# Shaping an antibody Fv against ribosomal protein L29

The binder covered a helical surface of the 50S ribosomal protein L29 from Planctomycetota, where a strip of lysine and arginine side chains lay beside a hydrophobic patch. Every structure and binding effect described here was computed rather than measured.

Target sequence: MSLKNGIELENTQRKLARLERRFETLRQEPCEDAHVRELTLRSLKQMINQFKEEIVRYRSAQAARGQPLTR

Starting Fv: VH: QITLKESGPTLVKPTQTLTLTCTFSGFSLSTSAVAASWIRQPPGKALEWLASIYSPDNKYYNPSLKSRLTVTKDTSKNQVVLTMTNMDPVDTATYYCARGRRGYFDYWGQGTLVTVSS VL: DIQMTQSPSSLSTSVGDRVTITCRASQDGAVLVAWYQQKPGKAPKLLIYDDEILQSGVASRFSGSGSGTDFTFTISSLQPEDVATYFCQQYLPLFITFGQGTKLEIK

Predicted starting complex, target first:
Amino acid sequence: MSLKNGIELENTQRKLARLERRFETLRQEPCEDAHVRELTLRSLKQMINQFKEEIVRYRSAQAARGQPLTR
Amino acid sequence: QITLKESGPTLVKPTQTLTLTCTFSGFSLSTSAVAASWIRQPPGKALEWLASIYSPDNKYYNPSLKSRLTVTKDTSKNQVVLTMTNMDPVDTATYYCARGRRGYFDYWGQGTLVTVSS
Amino acid sequence: DIQMTQSPSSLSTSVGDRVTITCRASQDGAVLVAWYQQKPGKAPKLLIYDDEILQSGVASRFSGSGSGTDFTFTISSLQPEDVATYFCQQYLPLFITFGQGTKLEIK
């Protein structure tokens, strides 16, 4: 999936921040089932990495077209 | 063009094991970037996810059904197989296979109705 | 696991009307939400994924939004071909659950 515009970029950045917060809180919470937590953390990390890649890909395409970069 | 087709028995007796096969066309299952998944729908009811497989070492099962489910992938045949043990009349449903990345499903098979009855 | 509670369960409205369907997740989690259209006797069709991203080939009158536990699906101007049942789906990174569905009809 490729980001199409700045609105999608901003939305993806918000989702990334939400996933990163969840990853950290889940890692530190007391848990009833450590195996389920480990699998959930692994899946969260994969989603986080995918969103990071989409953001980097979008920013690289912006730079190649000479457009102003967003943060 | 990507298509998925479910195959297997349409009538199963209580306690028997259901085996369903999904055959992919127009897309290779040799990648681990997408999942092959199984979802069922009892008549008139909500969809229920059963299992997803990315690779032999990366499989996920619905926790409420985990003890009854096995999913395997045969990349040489471009197929995914679901096995569900100890079938019961409440398991009567249309069974779909689907393709997705990380949990959403962009391509679906037509579905196969499996009736569990004596 | 996270349950998705979808409302309304059915909706009858007129061509051209704005339609709003909601799903609520039972827990605050980092869920992502997809929306599907299902017509009788057919498999679901993906409309929206990752809360708000329109699937390729899907009409622009469909949209999604939401955050936290509350997610909304909108049809900006209902068309006759939109008569169907609509499902939300969450995919918290490991486990997947669907809403019960909303049957959409035209008066």
């Amino acid at each position: 999936m490729s980001l199409k515009n700045g609105i999608e970029l901003e939305n993806t950045q918000r989702k990334l921040a939400r996933l990163e917060r969840r990853f950290e809180t889940l890692r530190q919470e007391p848990c009833e089932d450590a195996h389920v937590r480990e699998l959930t953390l692994r899946s969260l990390k994969q989603m986080i990495n995918q969103f990071k890649e989409e953001i980097v890909r979008y920013r690289s395409a912006q730079a190649a077209r000479g457009q102003p970069l967003t943060r | 063009q990507i298509t998925l087709k479910e195959s297997g028995p349409t009538l199963v007796k209580p306690t028997q094991t259901l085996t369903l096969t999904c055959t992919f066309s127009g897309f290779s299952l040799s990648t681990s970037a997408v999942a092959a998944s199984w979802i069922r729908q009892p008549p008139g009811k909500a969809l229920e996810w059963l299992a997803s497989i990315y690779s032999p070492d990366n499989k996920y099962y619905n926790p409420s059904l985990k003890s009854r489910l096995t999913v395997t992938k045969d990349t040489s045949k471009n197929q995914v197989v679901l096995t569900m043990t100890n079938m019961d009349p409440v398991d009567t449903a249309t069974y779909y296979c689907a393709r997705g990345r990380r949990g959403y499903f962009d391509y679906w098979g037509q579905g196969t109705l499996v009736t569990v009855s004596s | 696991d996270i349950q998705m509670t979808q409302s309304p369960s059915s909706l009858s409205t007129s061509v051209g009307d704005r339609v709003t369907i909601t799903c609520r997740a039972s827990q605050d989690g980092a869920v992502l939400v997809a929306w599907y259209q299902q017509k009788p006797g057919k498999a679901p069709k993906l409309l929206i994924y990752d809360d708000e991203i329109l699937q390729s080939g899907v009409a622009s009158r469909f949209s999604g939004s939401g955050s936290g536990t509350d997610f909304t699906f909108t049809i900006s101007s209902l068309q006759p071909e939109d008569v169907a049942t609509y499902f939300c789906q969450q995919y918290l990174p490991l486990f997947i659950t669907f809403g019960q569905g909303t049957k959409l009809e035209i008066k």

Numbering is sequential along each chain. Binder residues are marked heavy or light, and unmarked residues belong to the target.

At the start, light D51 and light E52 formed salt bridges with R18 and K15, respectively. Light L32, light P93 and heavy R102 gathered around M47, while light A30 rested against L19 and R22. Each trial made replacements in the best design so far, called the incumbent.

## Trial 1

The predicted verdict on light L32->V / light E52->D / light L54->N was reduced binding. Light L32, in CDR-L1, had lain against K15, M47 and F51, and light E52, in CDR-L2, had paired with K15. Light L54 had no stable contact. Shortening two contacting side chains may have cost reach, but the variant could not be placed reliably, and it was discarded.

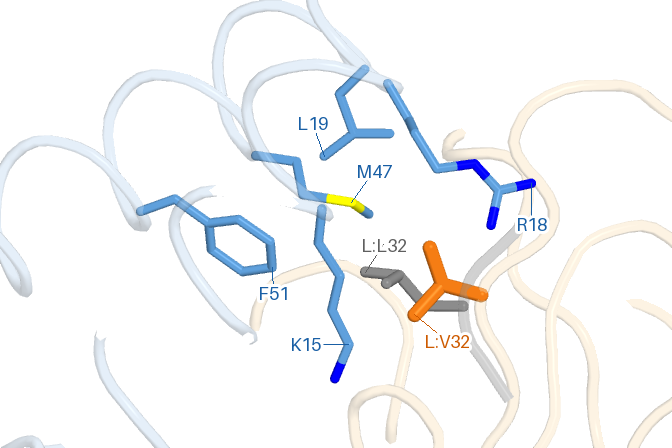
Light L32->V near K15, M47 and F51, with the old side chain gray, the new one orange and target residues blue. Each close-up shows one of several predicted models, with close polar atoms joined by dashes; some don't hold up in repeat predictions, and the text doesn't count them.

## Trial 2

Judged against the incumbent, the light Y49->Q / light D51->N / light P93->E variant had a looser predicted hold. It removed the charge that had paired with R18 and put a carboxylate where the CDR-L3 proline had met S43, L44 and M47. Framework residue light Y49 had no consistent partner. Either charge change might have hurt, but the pose was too uncertain to tell. The starting design stayed.

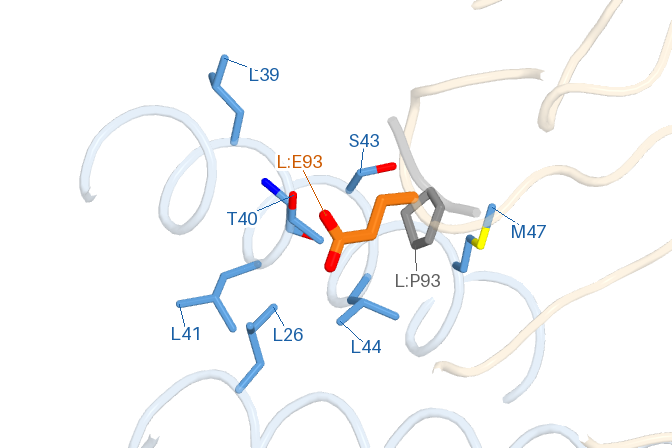
Light P93->E near S43, L44 and M47, with the variant laid onto the earlier pose.

## Trial 3

With heavy Y60->D / heavy R102->H / light Y91->W, recognition was predicted to deteriorate. Heavy R102, in CDR-H3, had leaned on M47 and hydrogen-bonded to Q50, a span the shorter histidine might not manage. Light Y91 had only grazed M47, and heavy Y60 had no lasting contact. No dependable pose emerged, and the replacements were dropped together.

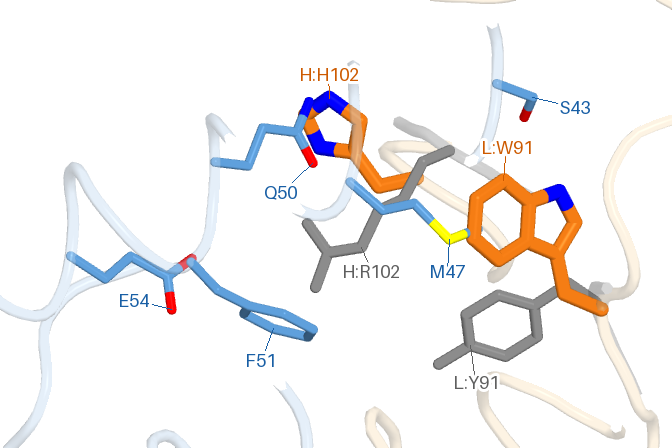
Heavy R102->H / light Y91->W near M47, Q50 and F51, superimposed on the earlier pose.

## Trial 4

Light G29->L rendered the binder far more potent at binding in the prediction, and the variant became the incumbent. Like the glycine, this CDR-L1 leucine only brushed R22, so its own contacts did not explain the gain.

The pose shifted, however. Heavy R101 gained contact with M1 and a salt bridge to E54, heavy R102 gained a backbone hydrogen bond to Q50 but left M47, and light I53 left M1. Glycine allows unusual backbone freedom, so replacing it may have favored a different loop shape.

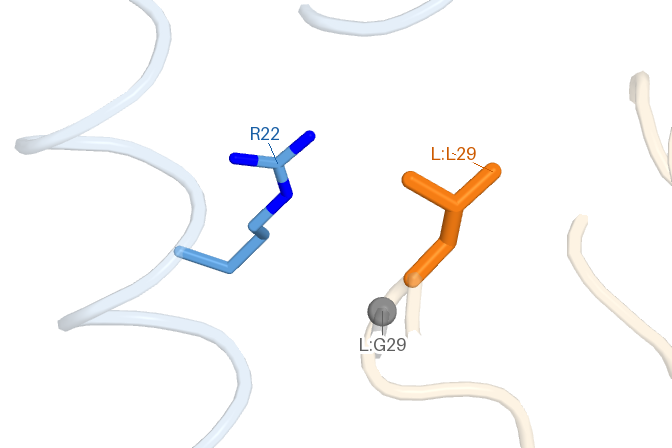
Light G29->L beside R22.

## Trial 5

The computed verdict on heavy R99->K was essentially unchanged binding. The CDR-H3 arginine had only skimmed M1, and lysine kept the charge without finding a regular partner. The position seemed peripheral, although a few contacts elsewhere lapsed. The incumbent stayed.

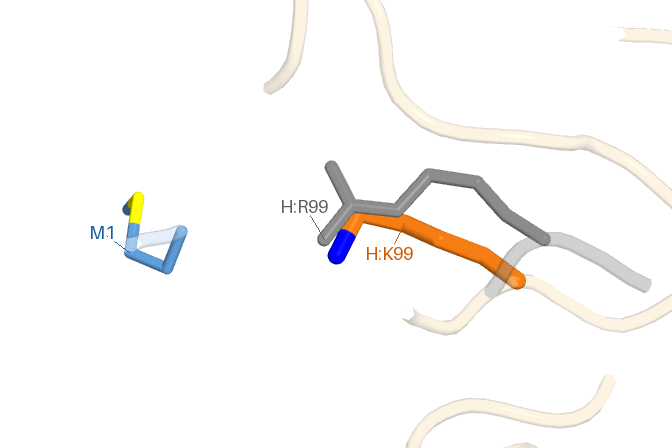
Heavy R99->K near M1.

## Trial 6

Relative to the incumbent, heavy N58->S / light E52->S gave a far looser predicted hold. Light E52 had touched N11 and formed salt bridges with R14 and K15, whereas heavy N58 had hardly reached Q46. A short, neutral serine cannot replace those bridges, making the lost acid the likelier cause. Neither replacement was tested alone, and the variant, which lacked a reliable pose, was discarded.

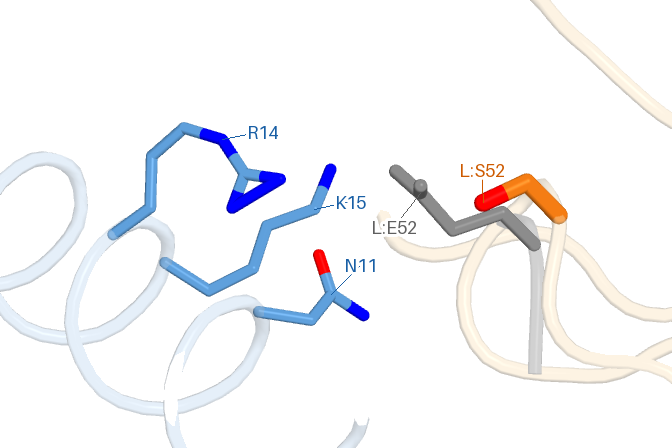
Light E52->S beside N11, R14 and K15.

## Trial 7

Once heavy R101->D / light L94->G was introduced, modelled recognition deteriorated. The CDR-H3 arginine had met M1 and paired with E54, while aspartate, with the same charge as E54, merely grazed Q50. In CDR-L3, glycine exchanged the leucine's contact with L39 for a backbone hydrogen bond to S43. Both the charge reversal and the lost packing could have contributed, and neither replacement was kept.

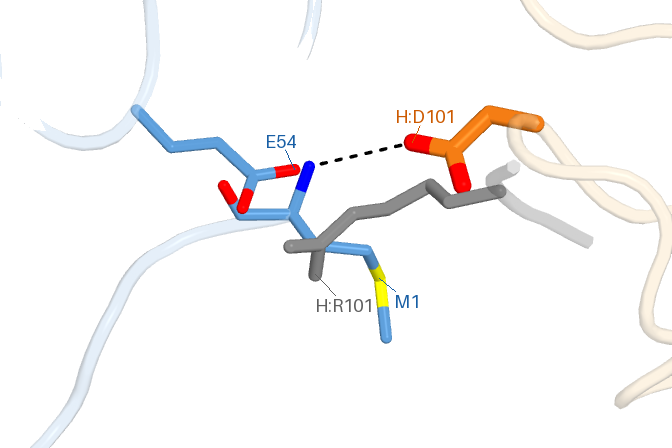
Heavy R101->D near M1 and E54.

## Trial 8

Heavy Y54->N / light Y91->L left predicted binding potency about equal to the incumbent's. The CDR-H2 asparagine gave up the tyrosine's contact with Q46, and light L91 remained at the edge of M47. Neither aromatic ring appeared essential, though contacts also rearranged elsewhere. The pair was not adopted.

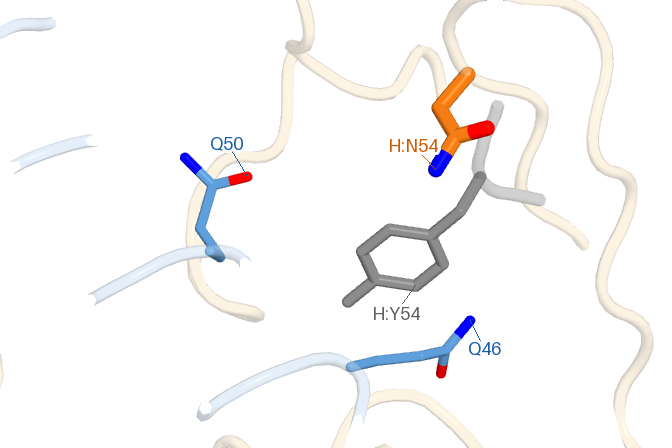
Heavy Y54->N near Q46 and Q50.

## Trial 9

For heavy Y54->R / light I53->T / light L94->N, the predicted verdict was little change in binding. Heavy R54 traded contact with Q46 for a hydrogen bond to Q50. Light T53 lost most of the isoleucine's contact with E8 and N11, and light N94 left L39 for S43, making a backbone hydrogen bond. New polar contacts may have balanced the lost packing. The incumbent remained.

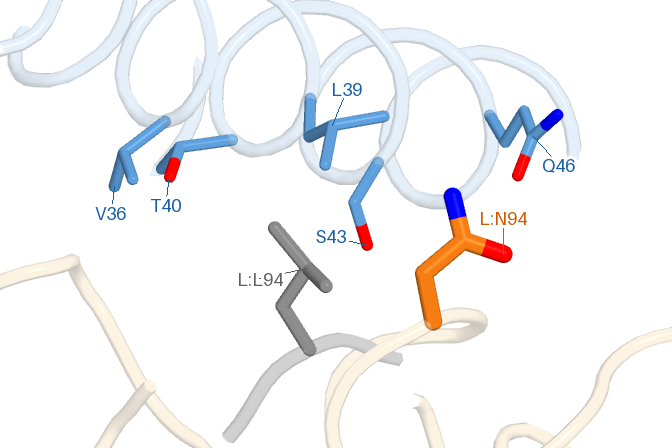
Light L94->N near L39, T40 and S43.

## Trial 10

Compared with the incumbent, the light A30->M / light D50->L variant had a far looser modelled hold and was rejected. Methionine met R18 and R22 as alanine had, and leucine reached F51 while removing an acid from near E8. Those local changes looked harmless, but light V31 lost its backbone hydrogen bond to R18 and light L92 left L44. Extra bulk at either site may have disturbed how the light-chain loops sat.

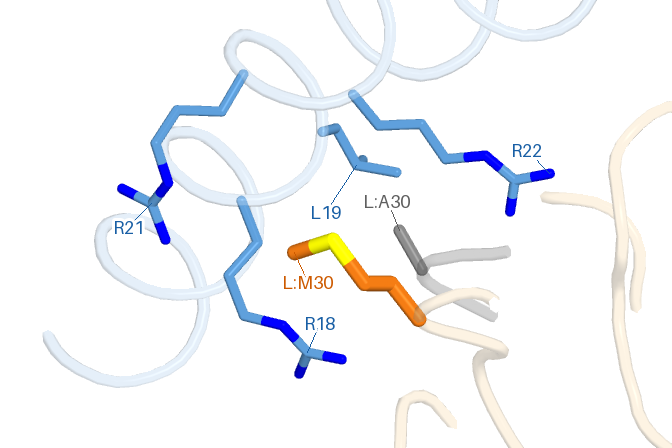
Light A30->M beside R18, L19 and R22.

## Trial 11

With light L32->I, recognition was expected to continue much as before. The isoleucine kept F51 but lost K15 and M47, while light D28, light L29 and light D50 found new contacts. A hydrophobic residue of equal size thus seemed tolerable despite its different branching. The incumbent kept its leucine.

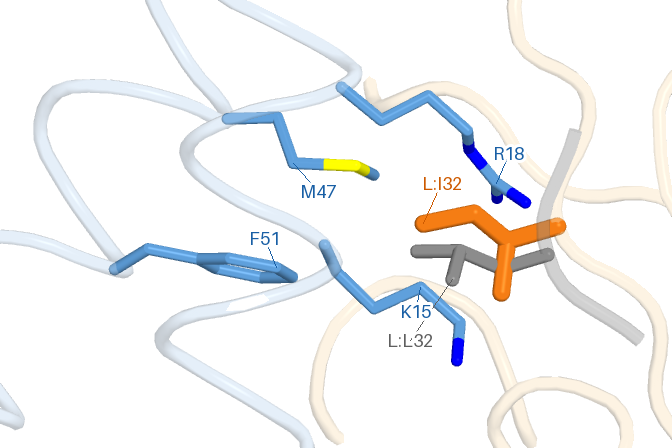
Light L32->I among K15, M47 and F51.

## Trial 12

Heavy Y60->L / light P93->T made the binder more potent in predicted binding, and both replacements were carried forward. Heavy L60, in CDR-H2, lost the tyrosine's hydrogen bond to Q46, and light T93 touched S43 less than proline had.

Elsewhere, heavy R102 regained M47 and light D28 made a backbone hydrogen bond to R22, although other contacts were lost. Since both replaced sites made less contact, the benefit was probably indirect, perhaps letting neighboring loops settle differently. Neither replacement could be credited alone.

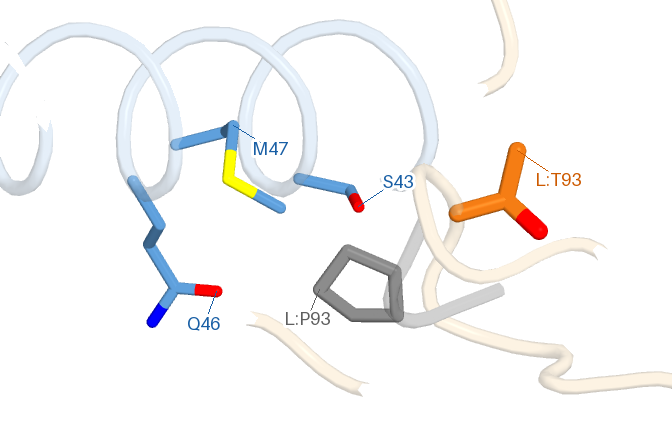
Light P93->T near S43, Q46 and M47.

## Trial 13

The predicted verdict on heavy R102->F was greatly reduced binding. The arginine had lain against M47 and F51, hydrogen-bonded to T12 and formed a salt bridge with E54. Phenylalanine offers hydrophobic surface but neither polar interaction, and it yielded no trustworthy pose. This single replacement suggested that the site depended on a long, flexible side chain with a charged tip. Arginine stayed.

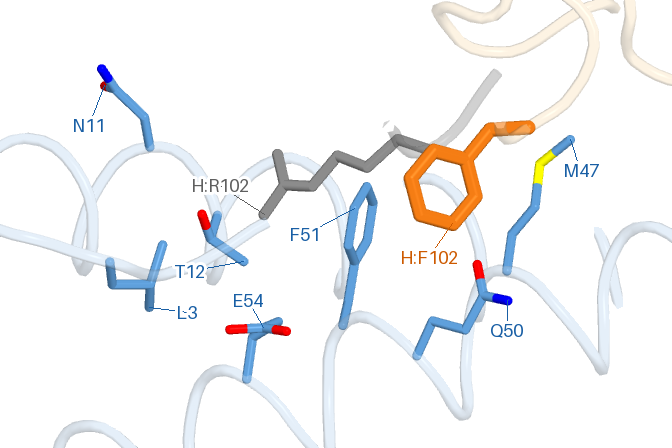
Heavy R102->F among T12, M47, F51 and E54.

## Trial 14

Against the incumbent, the heavy Y54->S variant's computed hold was neither clearly firmer nor looser. In this pose neither residue engaged the target consistently, which probably explained why removing a large CDR-H2 ring mattered so little. The tyrosine was retained.

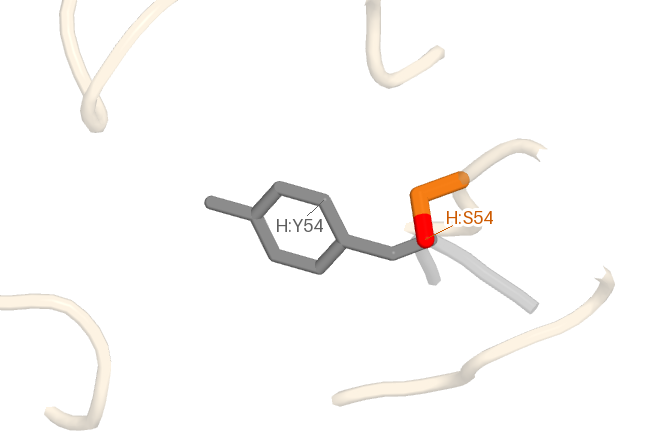
Heavy Y54->S, with no target residue close enough to be drawn.

## Trial 15

With heavy A35->G / light D51->A / light I53->N, recognition was predicted to improve, and the variant became the incumbent. In CDR-L2, alanine gave up the salt bridges to K15 and R18, while asparagine exchanged contact with N11 for a hydrogen bond to K15. Heavy position 35, in CDR-H1, had no stable contact before or after.

The pose shifted, bringing light D50 and light E52 against K15 and light F95 against L39. A better fit around K15 may have outweighed the lost salt bridges, though the replacements' separate contributions were unknown.

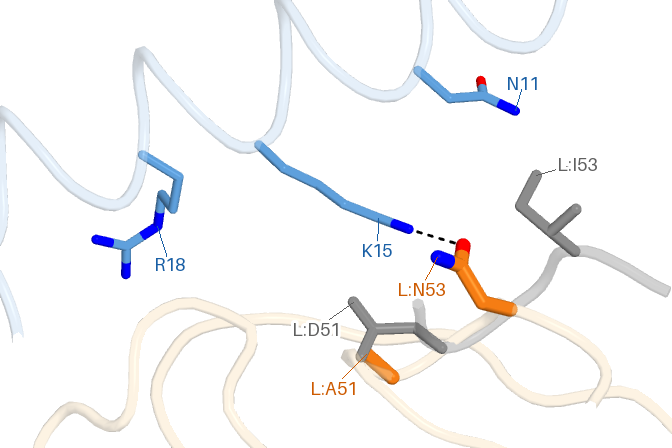
Light I53->N / light D51->A near N11, K15 and R18.

## Trial 16

Heavy S55->W / light A51->D / light E52->D lowered predicted binding potency and was not kept. The restored light D51 only grazed R14, without recovering its former bridges, and heavy W55 found no steady partner. Light D52 still paired with R14 and K15 and added a hydrogen bond to N11, but lacked the glutamate's packing against K15. The shorter acid may have fitted less well, though the contacts did not clearly explain the decline.

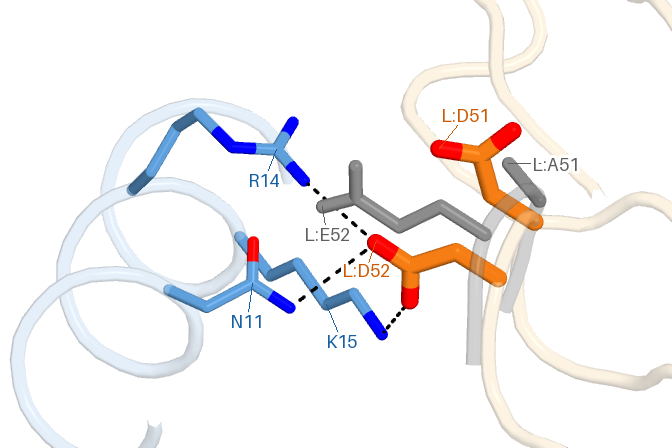
Light E52->D / light A51->D near N11, R14 and K15.

## Trial 17

The modelled verdict on heavy P56->D was roughly unchanged binding. Neither proline nor aspartate made lasting contact from this CDR-H2 position, so the added charge presumably lay too far away to matter. The incumbent stood.

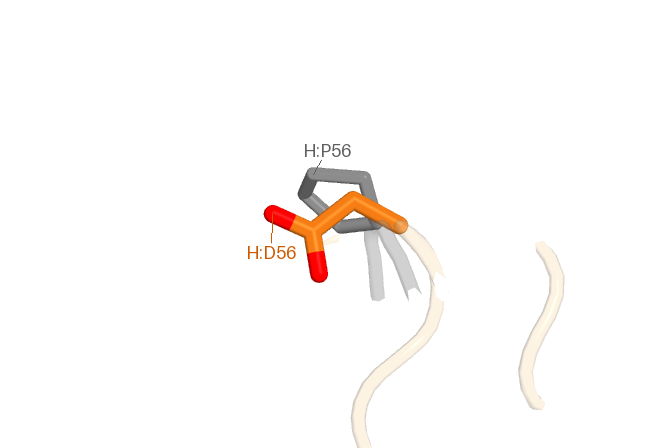
Heavy P56->D, with no target residue near enough to show.

## Trial 18

Judged against the incumbent, light L32->V / light L92->T / light F95->L gave a far looser predicted hold and was discarded. Light V32 kept M47 but lost L19, light T92 kept L44 but lost T40, and light L95 kept L39 but lost V36. Each smaller side chain covered less of the target, and gains such as a backbone hydrogen bond between light T92 and S43 apparently did not compensate.

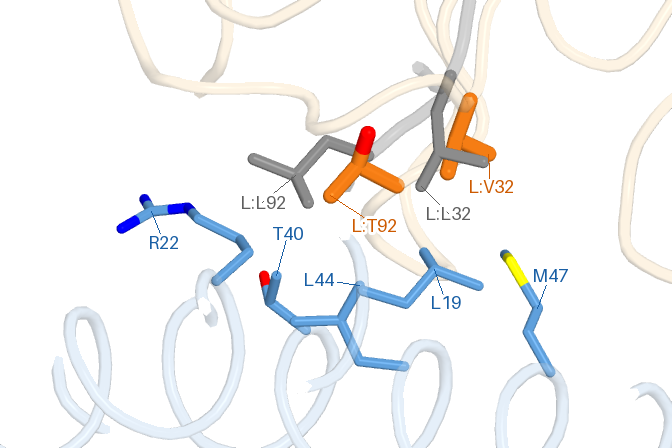
Light L92->T / light L32->V near L19, T40, L44 and M47.

## The final design and what the target favored

The best design came from trial 15. It carried heavy A35->G / heavy Y60->L / light G29->L / light D51->A / light I53->N / light P93->T and was predicted to bind far better than the start, with a confidently modelled interface.

Final Fv: VH: QITLKESGPTLVKPTQTLTLTCTFSGFSLSTSAVGASWIRQPPGKALEWLASIYSPDNKLYNPSLKSRLTVTKDTSKNQVVLTMTNMDPVDTATYYCARGRRGYFDYWGQGTLVTVSS VL: DIQMTQSPSSLSTSVGDRVTITCRASQDLAVLVAWYQQKPGKAPKLLIYDAENLQSGVASRFSGSGSGTDFTFTISSLQPEDVATYFCQQYLTLFITFGQGTKLEIK

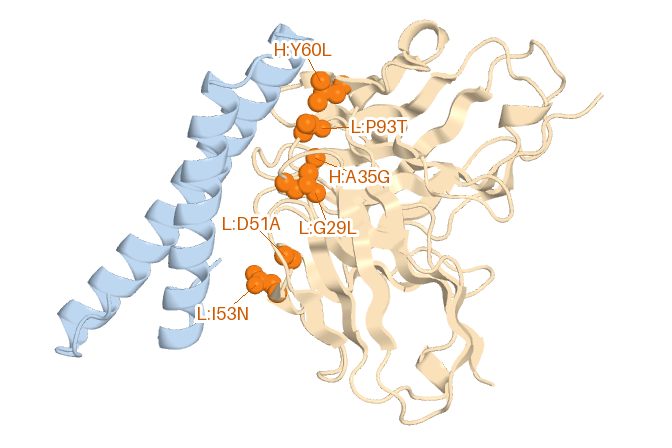
The whole final complex, with the target pale blue, the binder pale orange and side chains that differ from the start as orange spheres.

Along the basic strip, the predictions favored glutamate at light 52, paired with R14 and K15, in a design where light N53 also hydrogen-bonded to K15 and light D28 paired with R18. Placement seemed to count for more than total negative charge, since light D51 was removed in an improving trial. Leucine was strongly preferred to glycine at light 29, apparently through its effect on the pose.

On the hydrophobic patch, the predictions favored arginine at heavy 102 against M47, Q50 and F51, and leucine or isoleucine at light 32. Substantial nonpolar side chains completed the cover, with light L92 on T40 and L44 and light F95 on V36 and L39. Heavy positions 54, 56 and 99 tolerated the replacements tried.

The clearest thing to avoid was exchanging heavy R102 for an aromatic ring. With less certainty, because the replacements came in groups, the predictions also disfavored shortening or neutralizing light E52, reversing the charge of heavy R101, adding bulk at light 30 and light 50, and shrinking light L32, light L92 and light F95.